# Mutating a nanobody against a halobacterial output domain

The target, a halobacterial output domain-containing protein from Halobacteriales: MSISTDLIYRLAEKTSKDPSDLPPLADVVDPTVLERVVESADDSVDLDFRYLDHEVTVSGDGTVRVNERHE

The starting binder, a 124-residue nanobody: QVKLEESGGGSVQTGGSLRLTCAASGRTFSLYAMGWFRQAPGKEREFVSGINKNGRNTGYADSVKGRFTISRDNAKNTVDLQMNSLKPEDTAIYYCAAARFYSVGWEFSSNAYWGQGTQVTVSS

Predicted complex (target, then binder):
């Protein structure tokens, strides 16, 4: 049900961490903004944020990209 | 919650066709990317085909390109896989999956919803 819960699971996989060890998404991204982007289903809309040592991009179509932070 | 039920499996001869249907129950089917995966005995589950929320982006494993076609109908809450030119190597249990989030390459998150699977058997 929760969009944030679904995203945490994906981030845990991409960062090789247990989901219970990840900090709350609300600390790094507004849950209302996340919901609007994902519900848009618009693959030209991206949400970028920092999470731990990574840069995360979530697209409106549900694609998640996780890259190590540089610079 | 989303519940997924596959249908359309069965036995066919090499060169035959089958159409698999995944029926979803739940309120927000259009918010999920959908995919078909398969698992043959003794092998790991592998990606077959995927389709994004609005149907504009589709993907196929190399082994099925040109033979299989994925489509979705958000009004009927269904995803279909038309399988043509079937080969014995296509024999597997086929699973439908739904996920809000996935990576490039159609890697669905581990908390995706999965159907129970439908058997496809292709005899030579």
């Amino acid at each position: 049900m929760s969009i944030s819960t679904d995203l945490i699971y994906r981030l845990a996989e991409k960062t090789s961490k247990d989901p219970s060890d990840l900090p709350p998404l609300a600390d790094v991204v507004d849950p209302t903004v996340l919901e609007r982007v994902v519900e848009s289903a618009d693959d030209s809309v991206d949400l970028d944020f920092r999470y731990l040592d990574h840069e995360v991009t979530v697209s409106g179509d549900g694609t998640v990209r996780v890259n190590e932070r540089h610079e | 919650q989303v519940k997924l039920e596959e249908s359309g499996g069965g036995s066919v001869q090499t060169g035959g066709s089958l159409r698999l249907t995944c029926a979803a129950s739940g309120r927000t089917f259009s918010l999920y990317a959908m995919g078909w995966f398969r698992q043959a005995p003794g092998k790991e589950r592998e990606f077959v085909s995927g389709i994004n929320k609005n149907g504009r982006n589709t993907g196929y494993a190399d082994s099925v390109k040109g033979r299989f076609t994925i489509s979705r109908d958000n009004a009927k809450n269904t995803v279909d896989l038309q399988m043509n030119s079937l080969k014995p190597e296509d024999t597997a249990i086929y699973y439908c999956a739904a996920a809000r989030f996935y990576s490039v390459g159609w890697e669905f998150s581990s908390n995706a919803y999965w159907g129970q699977g439908t058997q496809v058997t292709v005899s030579s």

The site spanned the target's helices (I3, D6, L7, Y9, R10, E13, K14, V38 and E39), its strands (V58 and G62 through R65) and its loops (A41, D43, G60 and D61). The binder met it mainly with CDR2 and CDR3. Residues are numbered sequentially along each chain, without an antibody numbering scheme. All structures and binding effects here were computed, and none was measured.

Variant 1. The first mutations were K53R/R100G. In CDR2, K53 had hydrogen-bonded to the backbone of target V38 and G60, while R100 in CDR3 lay against target I3 and formed a salt bridge with D6. The pair pushed predicted binding downward, and the starting design stayed. No reliable pose emerged. Glycine may have left the target's first helix uncovered, but the two changes could not be separated.

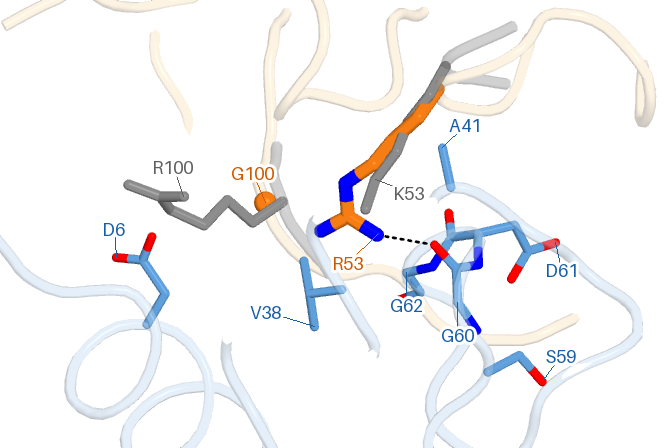
K53R/R100G near target D6, V38 and G60, with old side chains in gray, new ones in orange and target residues in blue. These views use one predicted model apiece and draw its polar contacts as dashes; some don't hold up in repeat predictions, and the text doesn't count them.

Variant 2. R100L/S109G replaced the same arginine, along with a CDR3 serine that rested on target R10. Predicted affinity rose, making this the best design so far. L100 kept the packing on target I3 and D6, while G109 only grazed R10 and E13. Two salt bridges disappeared, binder R100 to target D6 and binder E107 to target R10, so neither seemed essential. Leucine plausibly suited the nonpolar I3.

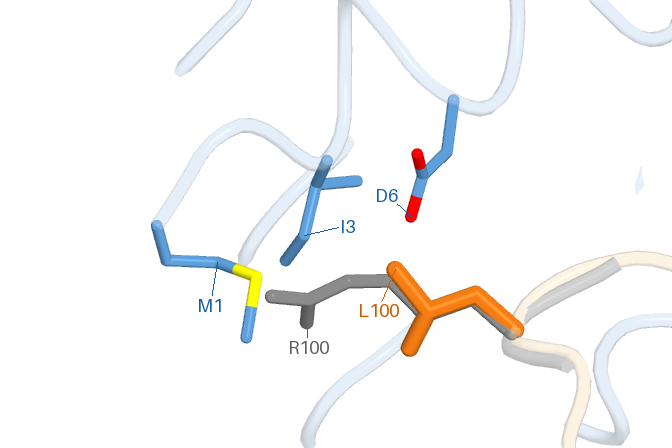
R100L beside target M1, I3 and D6.

Variant 3. Y102L changed a CDR3 tyrosine that hydrogen-bonded to target D61, lay on G62 and paired its backbone with G62 and V64. In predicted binding, the variant was about level with the best design so far and was not kept. Leucine lost the side-chain contacts but retained the backbone pairing, and binder S103 gained contact with target K14. The backbone probably did most of the work at 102.

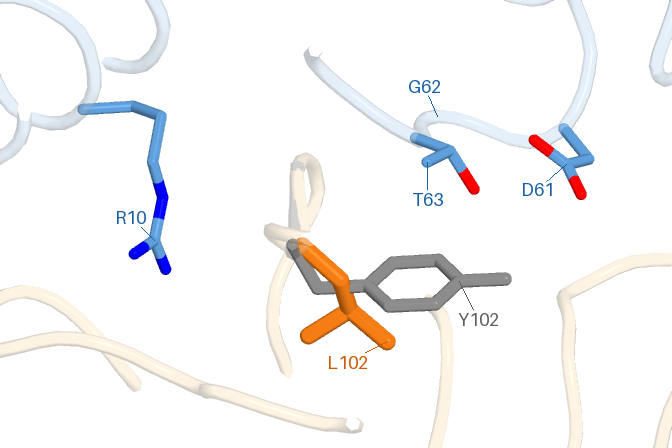
Y102L with target R10, D61, G62 and T63.

Variant 4. F108D/G109H altered two CDR3 residues that only brushed target R10 and, for G109, E13. Against the target, this variant was predicted to perform far worse than the best design so far. D108 made a backbone hydrogen bond to target R10 but put its negative charge beside E13, while H109 added little contact. Charge repulsion was a likely cause, though losing the ring or the glycine could also have mattered.

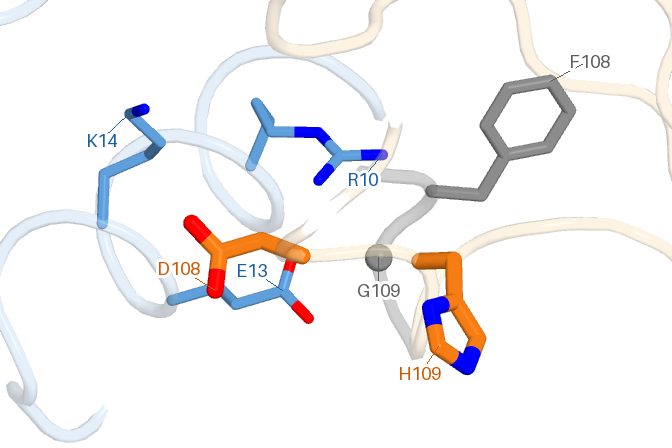
F108D/G109H near target R10, E13 and K14, with the old binder laid onto the new pose.

Variant 5. K53R/Y102R changed the lysine bonded to the backbone of target V38 and G60, and the tyrosine bonded to D61. Modelled affinity moved downward. R53 reproduced the lysine's contacts, and R102 kept the backbone pairing while trading target D61 for T63. Those contacts did not clearly explain the decline.

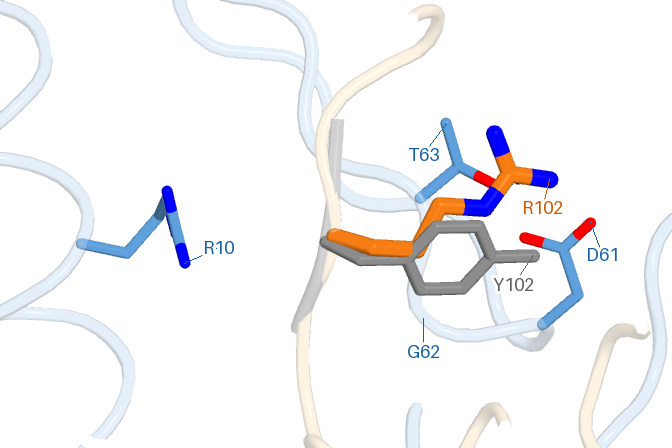
Y102R with target R10, D61, G62 and T63.

Variant 6. In S30R/A33T/N54R/F101R, the two CDR1 residues had no steady contact, and N54 bonded to the backbone of target A41. F101 sat in a largely nonpolar pocket lined by target I3, L7, V38, V58 and V64. The set drove predicted binding sharply down and left no trustworthy pose. Burying a charged arginine in that pocket would be costly, making F101R the leading suspect among the four.

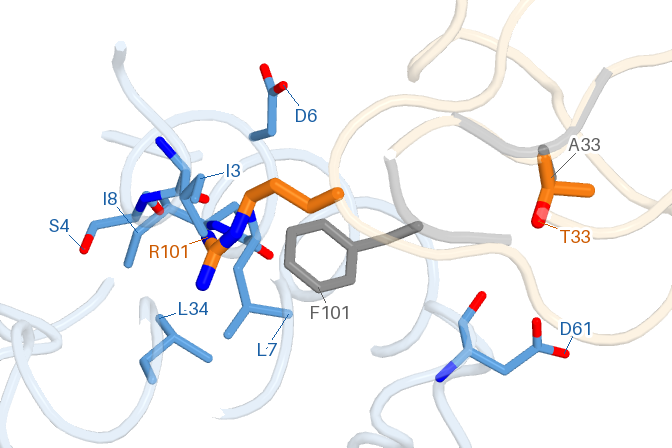
F101R and A33T with target I3, D6, L7 and L34, the variant laid onto the earlier design's pose.

Variant 7. N57T/L100Y/Y102L/G109A replaced the leucine on target I3 and D6, the tyrosine on D61 and G62, and two marginal contacts, N57 near target D61 and G109 near R10 and E13. Predicted affinity fell. Y100 covered the same residues as leucine, L102 held the backbone pairing, T57 made no steady contact and A109 remained peripheral. Binder E107 even regained its salt bridge with target R10, so the contacts offered no clear culprit.

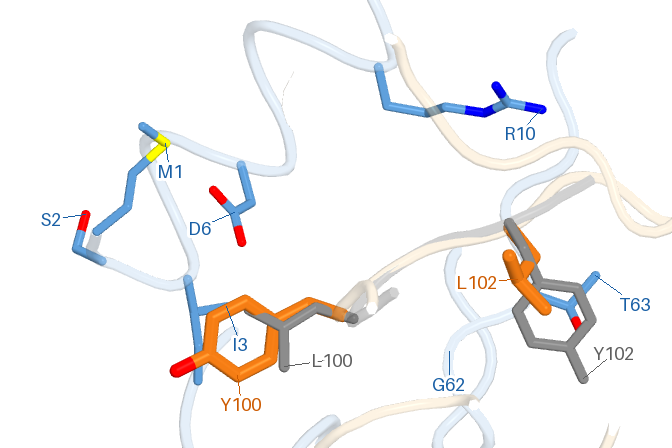
L100Y and Y102L with target I3, D6, G62 and T63.

Variant 8. K53R/Y102F/E107K/S110T revisited the lysine near target V38 and G60 and the tyrosine near D61. It also changed E107, whose backbone bonded to target R10, and S110, which bonded to E13. The binder came out weaker in predicted binding than the best design so far. Most contacts survived, although F102 lost the bond to target D61. K107 brought a positive charge toward target R10, a possible penalty, and K53R had now appeared in three weaker variants without being tested alone.

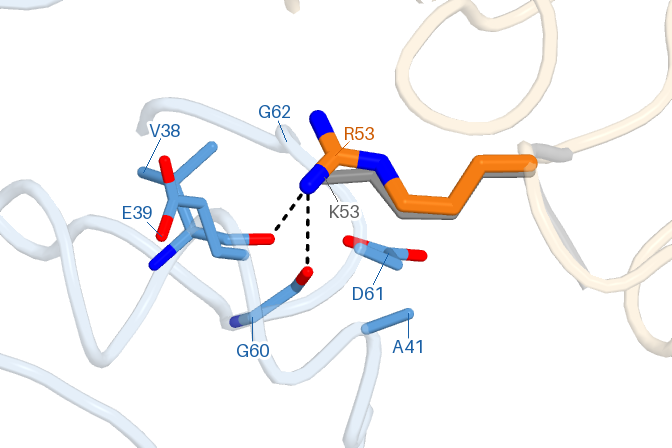
K53R with target V38, A41, G60 and D61.

Variant 9. R27I/S103T/E107D/S110G changed a CDR1 arginine with no steady contact, a serine that skimmed target R10, K14 and V64, and the two residues bonded to R10 and E13. The variant was predicted to outperform the best design so far and replaced it. T103 hydrogen-bonded to target R10 and packed against K14 and V64, while D107 formed a salt bridge with R10. G110 kept only the backbone bond to target E13, and I27 made no steady contact. A closer fit around R10 probably helped, though no mutation was isolated.

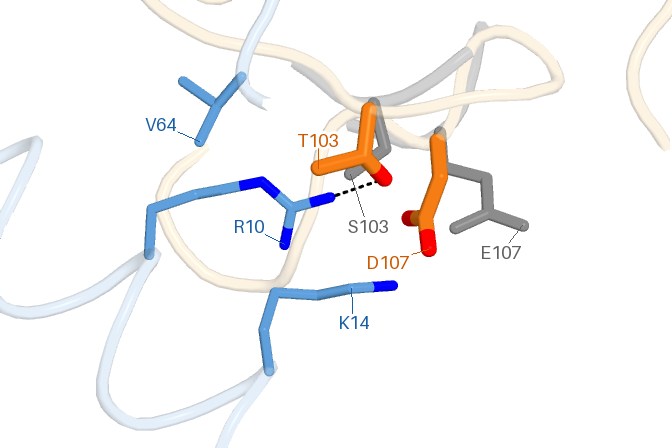
S103T and E107D with target R10, K14 and V64.

Variant 10. F101N/D107G replaced the phenylalanine in the pocket and the aspartate paired with target R10. Computed affinity dropped steeply, and the binder had no dependable pose. A small, polar asparagine would fill the nonpolar pocket poorly, and glycine could not form the salt bridge. Either loss may have contributed.

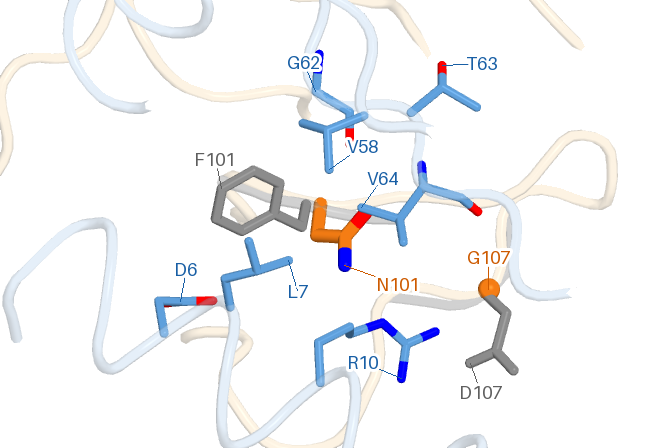
F101N/D107G with target L7, R10, V58 and V64, the variant laid onto the earlier design's pose.

Variant 11. R56N changed the CDR2 arginine that formed a salt bridge with target D43. The mutation left predicted binding about where it was and was not carried forward. N56 hydrogen-bonded to D43 instead, suggesting that a neutral polar partner sufficed. Elsewhere, binder D107 lost its salt bridge with target R10, while binder F108 gained a backbone bond to it.

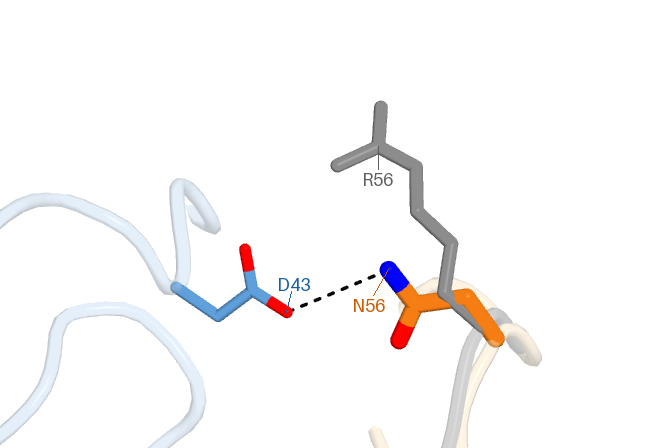
R56N beside target D43.

Variant 12. Y102K/G109Y replaced the tyrosine, now bonded to target D61 and T63, and the glycine at the edge of R10 and E13. Predicted affinity fell a long way. K102 kept the backbone pairing and the bond to target T63, and Y109 made a backbone bond to R10. However, binder T103 lost its hold on target R10, K14 and V64. A bulky residue at 109 may have reshaped the loop, or lysine may have been unwelcome near the positive R10.

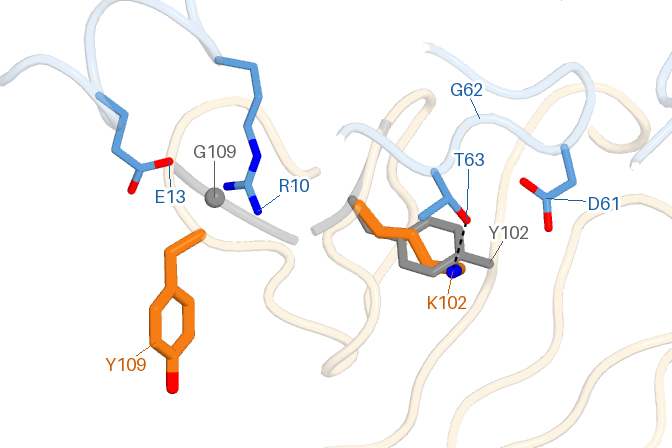
Y102K/G109Y with target R10, E13, D61 and T63.

Variant 13. Y113V changed a tyrosine at the end of CDR3 that scarcely reached target M1. The binder was essentially unchanged in predicted binding, and the mutation was not retained. V113 made no steady contact, so this position probably contributed little to the interface.

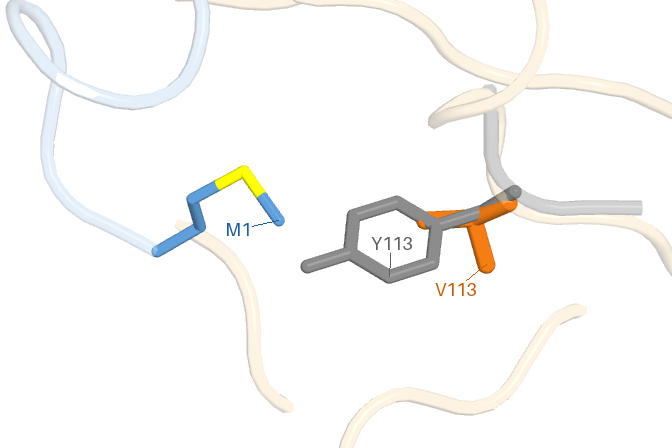
Y113V near target M1.

Variant 14. N111W replaced a CDR3 asparagine that nestled against target M1 and Y9. This variant was predicted to bind far worse than the best design so far. The tryptophan found no steady contact. Binder N54 also lost its bond to target A41, and binder T103 lost its contacts with target R10 and V64. The large ring probably did not fit and shifted the binder.

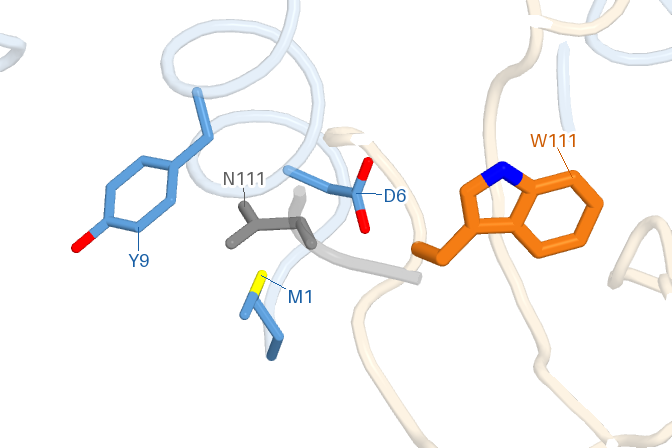
N111W with target M1, D6 and Y9.

Variant 15. Y102L returned, this time in the design from variant 9, where the tyrosine bonded to target D61 and T63 and lay on G62. Modelled affinity moved upward, giving a new best design so far. L102 kept only the backbone pairing with target G62 and V64, but binder F101 and F108 gained backbone bonds to target R10. Leucine may have let the loop settle around R10. Since the same mutation was neutral in variant 3, its benefit apparently depended on the mutations adopted in between.

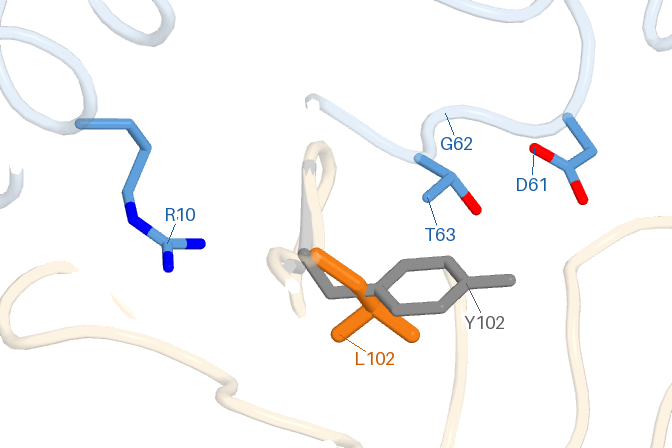
Y102L with target R10, D61, G62 and T63.

Variant 16. F101W changed the residue in the pocket formed by target I3, L7, V38, V58 and V64. It pushed predicted binding far downward. Tryptophan kept those contacts, reached target L34 and hydrogen-bonded to the backbone of I3, while binder N111 lost its bond to target D6. Despite the added contacts, the larger ring probably overfilled the pocket.

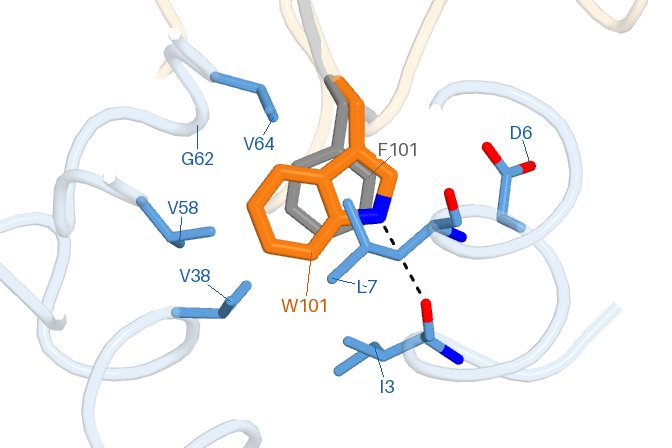
F101W with target I3, L7, V38, V58 and V64.

The best design overall was variant 15, carrying R27I/R100L/Y102L/S103T/E107D/S109G/S110G. It was predicted to bind far better than the starting design, with a confidently modelled interface.

Its sequence: QVKLEESGGGSVQTGGSLRLTCAASGITFSLYAMGWFRQAPGKEREFVSGINKNGRNTGYADSVKGRFTISRDNAKNTVDLQMNSLKPEDTAIYYCAAALFLTVGWDFGGNAYWGQGTQVTVSS

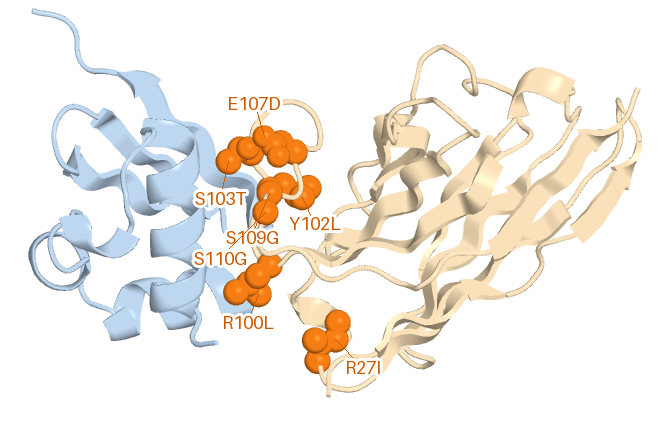
The final complex, with the target in pale blue, the binder in pale orange and side chains that differ from the start as orange spheres.

For this target, the predictions favored a binder with phenylalanine at 101, filling the nonpolar pocket between helices and strands. Beside it, they favored leucine at 100 against target I3, and leucine at 102 with its backbone paired to target G62 and V64. Target R10 was best surrounded by backbone hydrogen bonds, a threonine at binder 103 and an aspartate at 107, which also reached target K14. Small residues suited the rest of the loop, with glycines at 109 and 110 and an asparagine at 111 bonded to target D6. In CDR2, K53 and N54 held the target's backbone, while either arginine or asparagine served at 56.

The predictions most clearly disfavored tryptophan at binder 101 or 111. On weaker evidence from combined mutations, they also argued against polar or charged residues at 101, an acid at 108 beside target E13, positive charge at 102 or 107, bulk at 109 and arginine at 53.